Q: The target is the restriction system protein Mrr-like N-terminal domain-containing protein from Lentisphaeria, and the binder is a nanobody.
Target sequence: MREMILKPEIPEMCRNEIKDFLIELVQRELRNIPDGTQSRRKELCEAILALNPESGERAKLREETGTLVKSWKAQAEQIAGLERLGFTITKGKKHYKMRWQESGYFKTLSASPSDFRTGANGLAEMLAKFF
Starting nanobody: QVQLQESGGGLVQAGGSLRLSCAASGNISGIFTMGWYRQAPGKEREFVAGIFSTGFPDYADSVKGRFTISRDNAKNTVYLQMNSLKPEDTAVYYCAVLLVTVGTRVKRKDYWGQGTQVTVSS

The two are predicted to dock like this:
């Protein structure tokens, strides 16, 4: 009964990442369909959501990552924490690069402990590279 | 049934901040989005920010980086922190709960708050 979504052969950043991502896409699609619409697309979204609850593990990883990069000061604890979650942190002359393992995508973090760029308003934008 | 109690709003200078809150009560099983829409005079209601059932946030492009949505699970309450407000953010803000129920058939149900005015003066 549980073969509705086939798992692709890419490594997940966390358990159930692909499942949670697919369900999020369906949730966003349904939200964008006007209430009162009678369509096959709406019916499919509703049916998928009724039988496939999110696990929440992707959102938890996002939260844990956000806690480590919030108020980024390049502390060893922050760097070690990100590495424990699966990120690679490399130091350049002017900044750190935060990369998911060996992927081609990354986010630049300040090399200066006194640089307070990562505030509440900017945290979601920074996390969007990975989540 | 779901009841929504929203608060916050008001008049603020450009560049200022406001925090909206919305508490949901009743049968909240099946929520897939809880958050805010807004409607300015002469415009259609538009999505602003929402949280999926697991707490994963989503934002309209026009508010990314300025607004932050959060959830207090113990109170079934979501908050919208609106920073760096612009005159273009002036609107009535509506709390919304969108859910899917399973009864005799699967069905979407939307609940809306009364709305709260946010006015950003230049």
């Amino acid at each position: 009964m549980r073969e509705m979504i086939l798992k692709p052969e890419i490594p997940e950043m966390c358990r159930n990442e692909i499942k949670d991502f697919l369900i999020e896409l369906v949730q966003r699609e349904l939200r964008n369909i006007p209430d009162g619409t009678q369509s096959r697309r709406k019916e499919l979204c509703e049916a998928i959501l009724a039988l496939n609850p999110e696990s929440g593990e992707r959102a938890k990883l996002r939260e844990e990552t956000g806690t480590l990069v919030k108020s980024w000061k390049a502390q060893a604890e922050q760097i070690a924490g990100l590495e424990r979650l699966g990120f690679t942190i490399t130091k350049g002359k002017k900044h750190y690069k935060m990369r998911w393992q060996e992927s081609g995508y990354f986010k630049t973090l300040s090399a200066s402990p006194s640089d307070f760029r990562t505030g509440a308003n900017g945290l979601a934008e920074m996390l969007a590279k990975f989540f | 049934q779901v009841q929504l109690q929203e608060s916050g709003g008001g008049l603020v200078q450009a560049g200022g901040s406001l925090r909206l809150s919305c508490a949901a009560s009743g049968n909240i099983s099946g929520i897939f989005t809880m958050g805010w829409y807004r409607q300015a005079p002469g415009k259609e209601r538009e999505f602003v920010a929402g949280i999926f059932s697991t707490g994963f946030p989503d934002y309209a492009d026009s508010v990314k980086g300025r607004f932050t949505i959060s959830r207090d699970n113990a109170k079934n309450t979501v908050y919208l922190q609106m920073n760096s407000l612009k005159p273009e953010d002036t609107a009535v803000y509506y709390c919304a709960v969108l859910l899917v129920t399973v009864g005799t058939r699967v069905k979407r149900k939307d609940y809306w708050g009364q709305g709260t005015q946010v006015t950003v003066s230049s």
The structures and binding outcomes discussed here all come from a structure prediction model; no assay has measured any of them. Residues are numbered straight along each chain. Take F52M first. F52 is in the binder's CDR2 and lies against the target's E24, Q27 and R28. Characterise the effect of the mutation on binding.

A: Predicted binding is essentially unaltered, so F52 stays. M52 is modelled against the same three target residues, and V100 in CDR3 gains a contact with the target's E46. Methionine is also large and hydrophobic, which probably explains why it can stand in for phenylalanine.

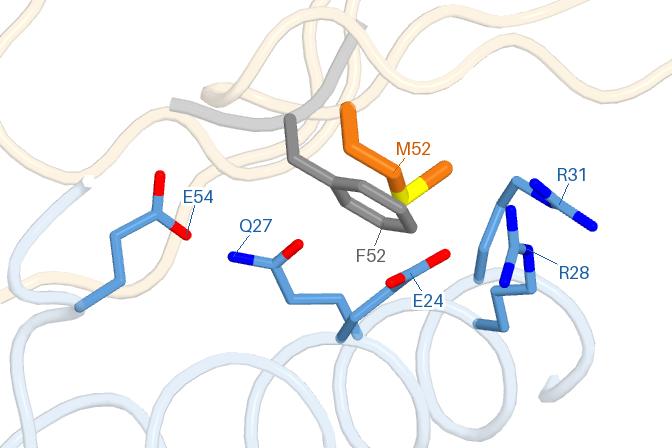
F52M in close-up, with the old side chain gray, the new one orange and target residues E24, Q27, R28, R31 and E54 blue. Only one of the repeated predictions is pictured each time, with dashes for its possible hydrogen bonds; the text goes by what most predictions agree on, which may be fewer bonds.

Q: I'm planning to introduce D58E. D58, also in CDR2, forms a salt bridge with the target's R28 and R31. What happens to binding?

A: Binding is predicted to decrease, and D58 is kept. The model no longer places the binder with confidence, so no new contacts can be read. Glutamate keeps the negative charge but is one carbon longer, so the likely problem is fit: this spot seems to suit the shorter acid.

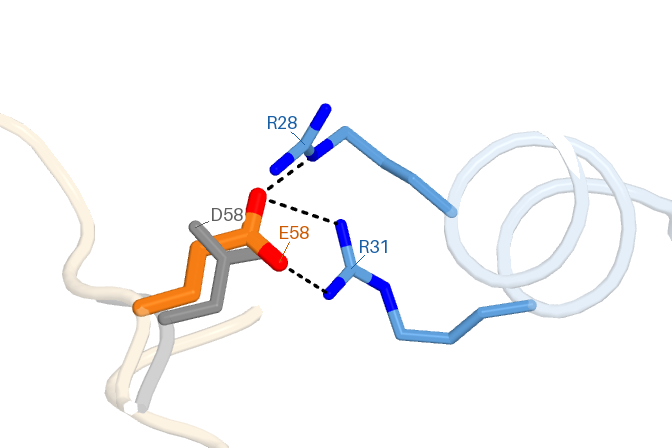
D58E in close-up, with target residues R28 and R31.

Q: How would D58Q+V100S change the interaction with the target? D58 still pairs with the target's R28 and R31, while V100, in CDR3, has only slight contact with L30, E46, L49 and A50.

A: It would weaken it greatly, by prediction, and neither mutation is carried forward. The binder again has no dependable placement. Glutamine has no charge to offer two arginines, and serine is less hydrophobic than valine. Either loss could contribute, and this pair can't separate them.

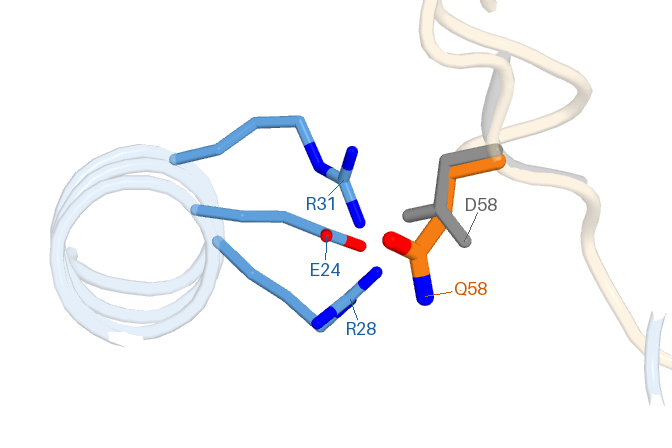
D58Q, with the variant laid onto the earlier design's pose, near target residues E24, R28 and R31.

Q: Following F32V+F52Q, how does the binder compare with the best design so far? F32, in CDR1, sits among the target's Q27, L30, R31 and L49; F52 touches E24, Q27 and R28.

A: It is predicted to bind far worse, so both phenylalanines remain. The model finds no reliable position for this design. Valine is smaller than phenylalanine and not aromatic, and glutamine is polar, so the pair probably gives up hydrophobic contact at two places. How much each contributes is unknown.

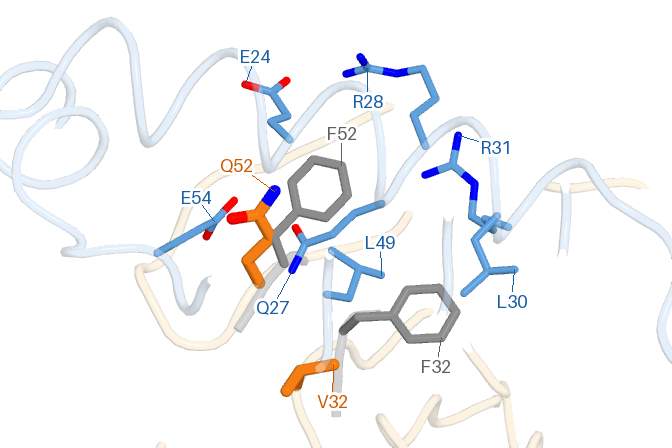
F32V and F52Q, with the variant laid onto the earlier design's pose, near target residues E24, Q27, R28, L30, R31, L49 and E54.

Q: Relative to the best design so far, is the F56L+D110L variant a tighter or a looser binder? F56, in CDR2, rests on the target's E24, R58, A59, R62 and F131. D110, in CDR3, lies near D35, a residue of the same charge.

A: Looser, by a wide margin, in the prediction. Both original residues stay. Removing D110's charge near D35 might have looked helpful, yet the design loses its confident placement. Leucine lacks the aromatic ring that F56 offers its broad set of neighbours, which may matter, but the two mutations can't be judged apart.

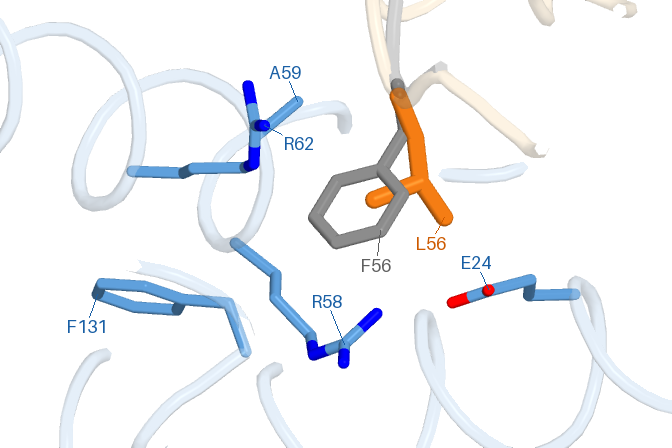
F56L, with the variant laid onto the earlier design's pose, near target residues E24, R58, A59, R62 and F131.

Q: Is V102P bad news for binding? V102 is in CDR3 and lies against the target's A50.

A: No, it's good news: binding is predicted to improve, and P102 is carried forward. The contacts don't fully explain why. P102 itself has less to do with A50 than valine did, and F32 loses Q27, L30 and R31. Elsewhere, I31 reaches L49, D58 contacts R28, and T68 hydrogen-bonds to N121. Proline's rigidity may favour a helpful loop shape, but that is only an inference.

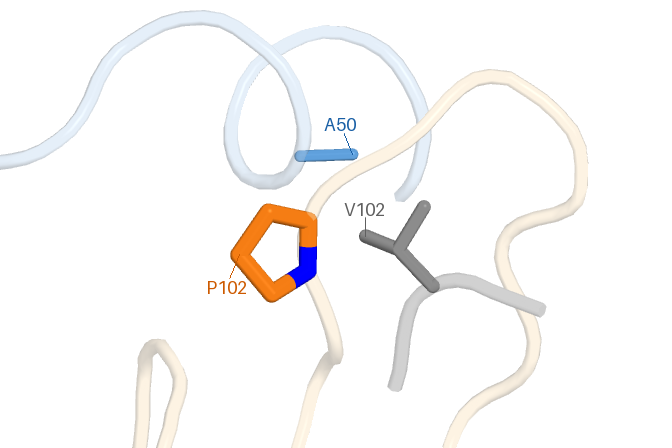
V102P, with the old binder laid onto the new pose, near target residue A50.

Q: Next, characterise the effect of T33F+V106R. In the best design so far, T33 in CDR1 has no steady contact with the target, and V106 in CDR3 touches E46 and A50.

A: Predicted binding improves, and both mutations are kept. F33 now lies against the target's R31, while R106 contacts A50 and L51. F32 regains Q27, L30 and R31. There are losses too: I31 leaves L49, F52 leaves E24 and T54 leaves G56. The added aromatic surface in CDR1 may help, but the benefit can't be assigned to either mutation alone.

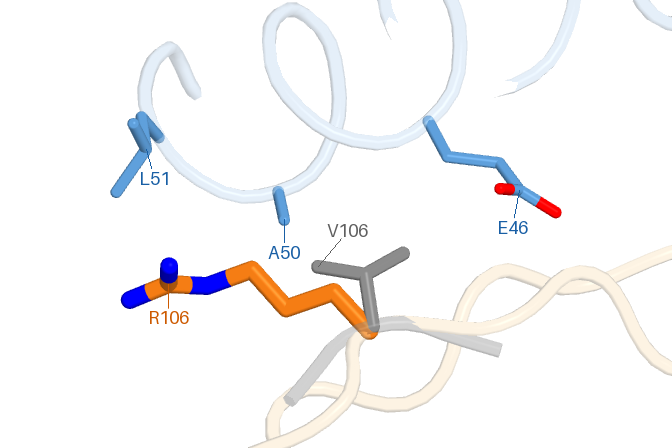
V106R in close-up, with target residues E46, A50 and L51.

Q: I'm planning to introduce F52W. F52 now touches the target's Q27, R28 and R31. What happens to binding?

A: It is predicted to decrease sharply, and F52 stays. The binder loses its confident placement. Tryptophan is aromatic and hydrophobic like phenylalanine, but bulkier. Since methionine was tolerated here, size is the likelier fault.

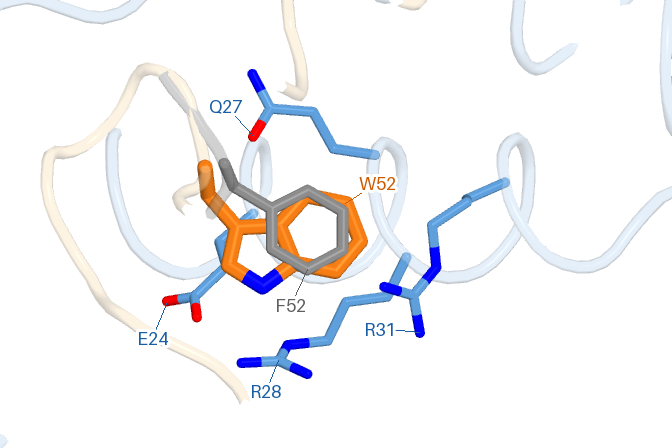
F52W in close-up, with target residues E24, Q27, R28 and R31.

Q: How would F52L change the interaction, starting from those same contacts with Q27, R28 and R31?

A: It likely wouldn't change it; the prediction is about level, and F52 is retained. L52 keeps Q27 and R28 but not R31. D58 gains a salt bridge with R28, R108 gains one with D35, and G103 and A50 form a hydrogen bond between their backbones, while R106 loses L51. Like methionine, leucine is hydrophobic without tryptophan's bulk, which seems to be enough at this position.

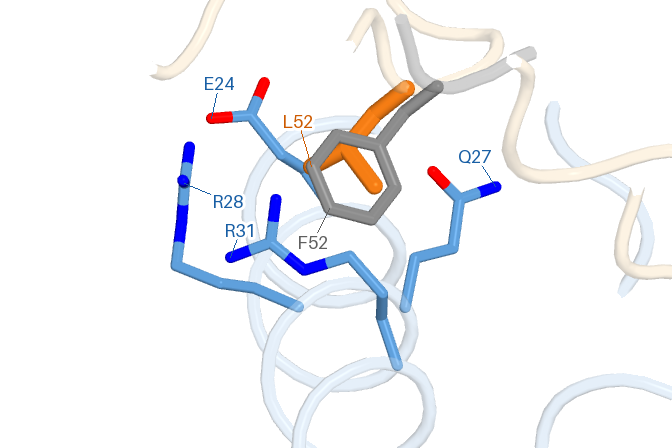
F52L in close-up, with target residues E24, Q27, R28 and R31.

Q: Following F32L+F33Y, how does the binder compare with the best design so far? F32 touches the target's Q27, L30, R31 and L49, and its neighbour F33 touches R31.

A: It is predicted to bind far worse, so both phenylalanines stay. No trustworthy placement emerges. F33Y keeps an aromatic ring, whereas F32L removes one from the residue with more neighbours. That makes F32L the natural suspect, though the pair doesn't prove it.

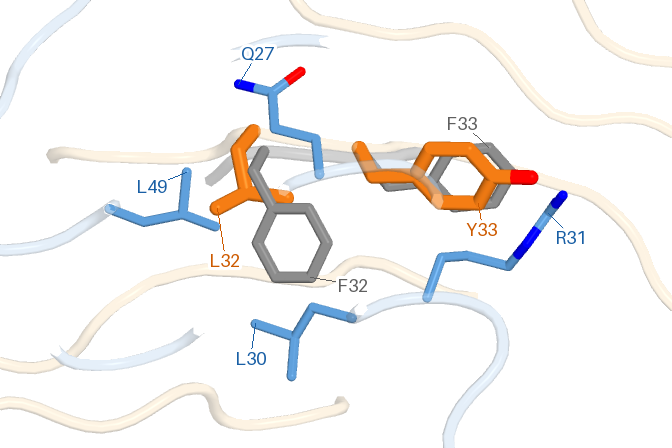
F32L and F33Y, with the variant laid onto the earlier design's pose, near target residues Q27, L30, R31 and L49.

Q: Is the F56L+D58G variant a tighter or a looser binder? F56 lies on the target's E24, R58, R62 and F131, and D58 forms a salt bridge with R31.

A: Looser, and by a large predicted margin; neither mutation is kept. The binder is modelled in a different pose, where L56 and G58 have no steady contact with the target. Glycine has no side chain to carry the charge that pairs with arginine, a plausible part of the loss, but F56L changes at the same time.

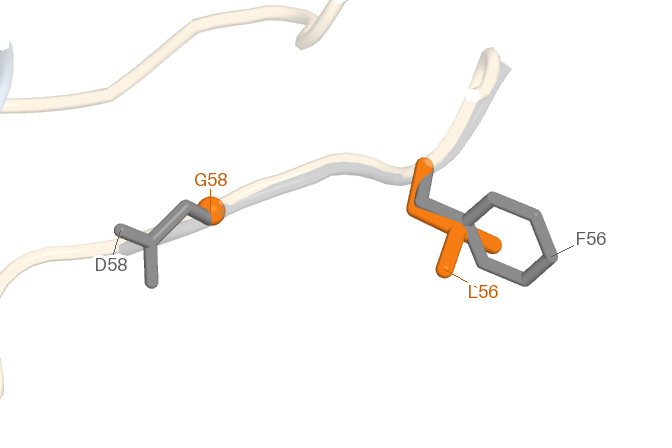
F56L and D58G, with the old binder laid onto the new pose and no target residue close enough to be drawn.

Q: Is T54K+L98K bad news for binding? T54, in CDR2, touches the target's E24, and L98, in CDR3, touches R31.

A: No, it's very good news: predicted binding improves greatly, and both lysines are carried forward. K54 now lies by E54 and G56, and its positive charge suits the glutamate. K98 keeps its contact with R31, and its side chain hydrogen-bonds to that residue's backbone. The backbones of S53 and P57 also gain hydrogen bonds to Q27 and R28, and F56 gains A59. In exchange, V100 loses L49, R106 loses L51, and R108 loses its hydrogen bond to the backbone of L30. The lysines' separate shares are unknown.

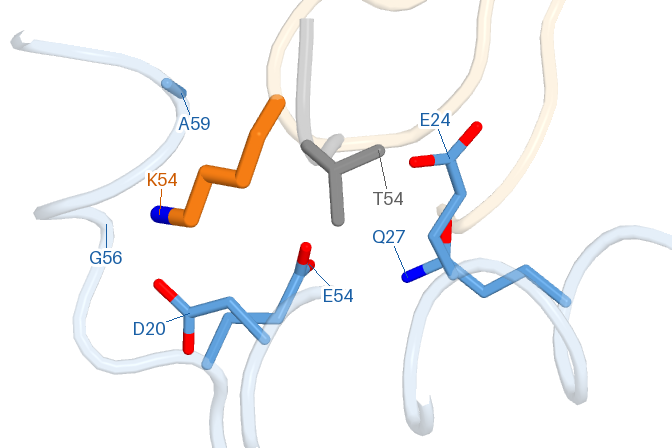
T54K in close-up, with target residues D20, E24, Q27, E54, G56 and A59.

Q: Characterise the effect of F32I, made alone. F32 still sits among the target's Q27, L30, R31 and L49.

A: Predicted binding suffers badly, and F32 stays. The model can't place the binder confidently. Isoleucine is hydrophobic, so greasiness alone appears insufficient; the aromatic ring is probably what this position needs. Here no second mutation shares the blame.

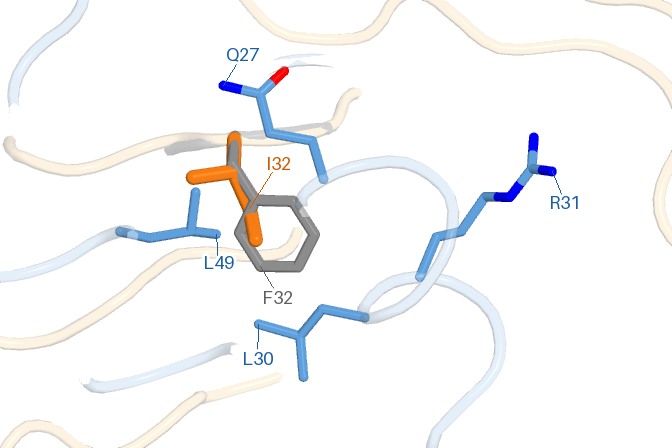
F32I, with the variant laid onto the earlier design's pose, near target residues Q27, L30, R31 and L49.

Q: I'm planning to introduce F32N+G103T. F32 has the same four neighbours, and G103, in CDR3, shares a backbone-to-backbone hydrogen bond with the target's A50. What happens to binding?

A: It is predicted to decrease sharply, and both original residues remain. The placement is again unreliable. Asparagine is polar and has no aromatic ring, a poor match for what F32 supplies. Threonine may also disturb the loop at G103, but this design can't show whether it does.

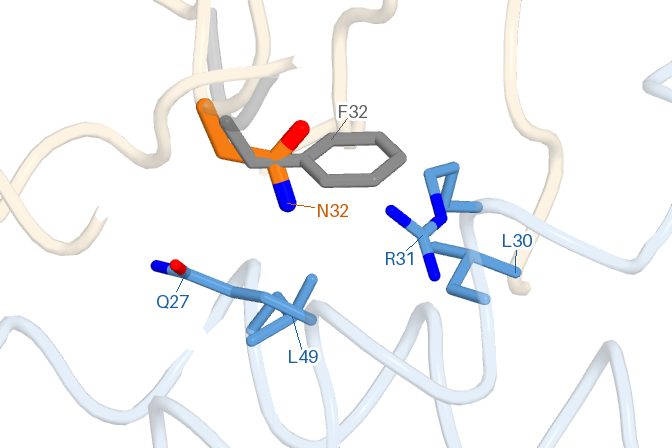
F32N, with the variant laid onto the earlier design's pose, near target residues Q27, L30, R31 and L49.

Q: How would K54Y+D110R change the interaction? K54 touches the target's E54 and G56. D110 contacts D35 and hydrogen-bonds to it through its own backbone, despite the two like charges.

A: It would weaken it greatly, by prediction, so K54 and D110 stay. No confident placement survives. Tyrosine gives up the positive charge beside E54, a likely cost. Arginine should suit D35 on charge alone, yet it doesn't rescue the pair, and its own effect remains hidden.

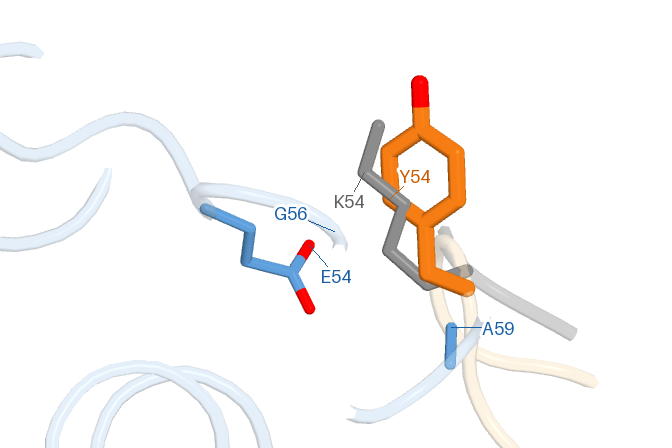
K54Y, with the variant laid onto the earlier design's pose, near target residues E54, G56 and A59.

Q: Following K109Y, how does the binder compare with the best design so far? K109, in CDR3, has only a slight contact with the target's D35.

A: It is predicted to bind worse, and K109 is kept. Y109 has no steady contact with the target. The backbone hydrogen bonds from S53 to Q27 and from D110 to D35 disappear, and R108 comes close to K42, which has the same charge. Losing a positive charge near D35 probably hurts, even though K109 touched it so lightly.

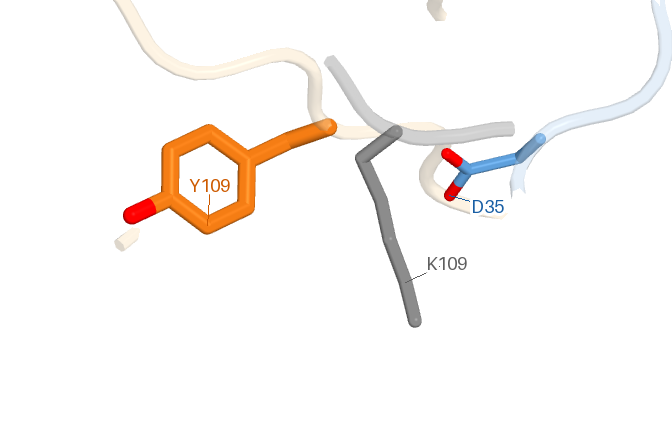
K109Y in close-up, with target residue D35.

Q: Is the F32Y+D110Y variant a tighter or a looser binder? F32 sits among Q27, L30, R31 and L49, and D110 keeps its contact and backbone hydrogen bond with D35.

A: Looser, by a large predicted margin, so neither tyrosine is kept. The model gives no dependable placement. Y32 retains the ring but adds a polar hydroxyl, which may not suit F32's surroundings. With D110 also replaced, that remains tentative.

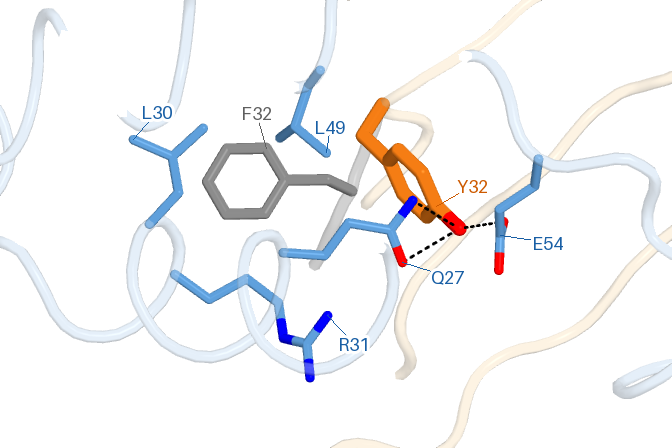
F32Y in close-up, with target residues Q27, L30, R31, L49 and E54.

Q: Is F32V+D110S bad news for binding? The two original residues have those same contacts.

A: Yes, it's bad news: binding is predicted to fall sharply, and F32 and D110 both stay. Confidence in the placement is lost once more. Valine, like isoleucine, is hydrophobic but has no ring, so F32V is a likely contributor. The part played by D110S can't be separated.

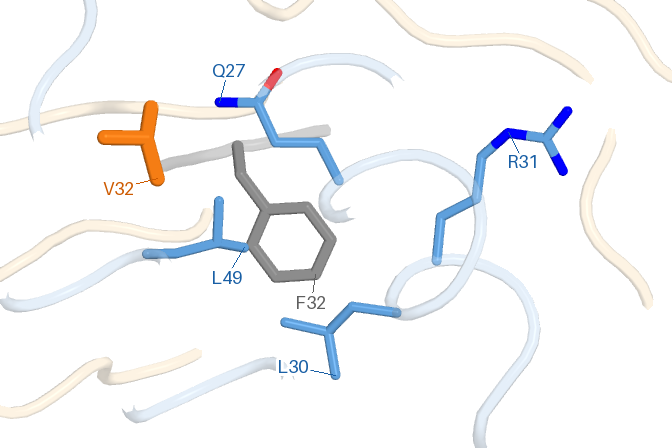
F32V in close-up, with target residues Q27, L30, R31 and L49.

Q: Which design ends up best, and what does this target want from a binder?

A: The best design carries V102P, T33F, V106R, T54K and L98K, and its predicted binding is far better than the starting nanobody's.
Final nanobody: QVQLQESGGGLVQAGGSLRLSCAASGNISGIFFMGWYRQAPGKEREFVAGIFSKGFPDYADSVKGRFTISRDNAKNTVYLQMNSLKPEDTAVYYCAVKLVTPGTRRKRKDYWGQGTQVTVSS

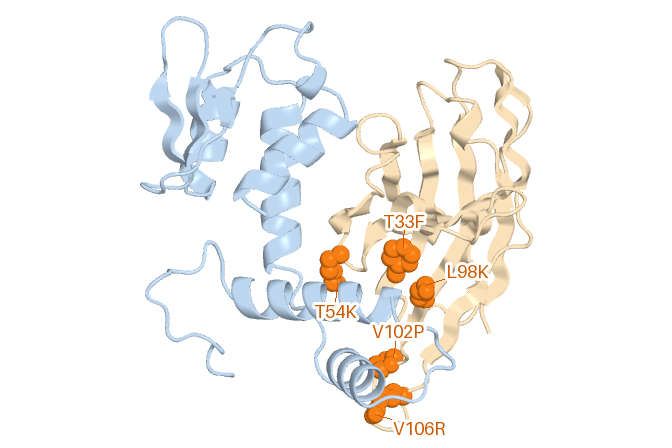
The whole final complex, with the target pale blue, the binder pale orange and the side chains that differ from the start shown as orange spheres.

Q: Which positions carry the interface, and what should a designer avoid?

A: The predictions favor phenylalanine at position 32, set among the target's Q27, L30, R31 and L49. Isoleucine fails there on its own, and valine, leucine, asparagine and tyrosine all fail in company with other mutations. Position 52 is more forgiving: phenylalanine, methionine and leucine rank about level, but tryptophan is best avoided, and glutamine did badly in a pair.

At position 58, keep the short acid facing R28 and R31. Glutamate alone is worse, and the designs with glutamine or glycine fare worse still, though each carries a second mutation. F56 covers E24, R58, A59, R62 and F131; leucine there appears only in failing pairs, so caution is wiser than a firm rule.

Positive charge suits the target's acidic spots: K54 beside E54, R108 in a salt bridge with E46, and K109 near D35. Of these, only K109 is tested by a mutation of its own. K98 adds a hydrogen bond to the backbone of R31. D110 is best left alone for now, since every replacement came with another mutation and did badly. P102 helps on its own, for reasons the contacts leave open.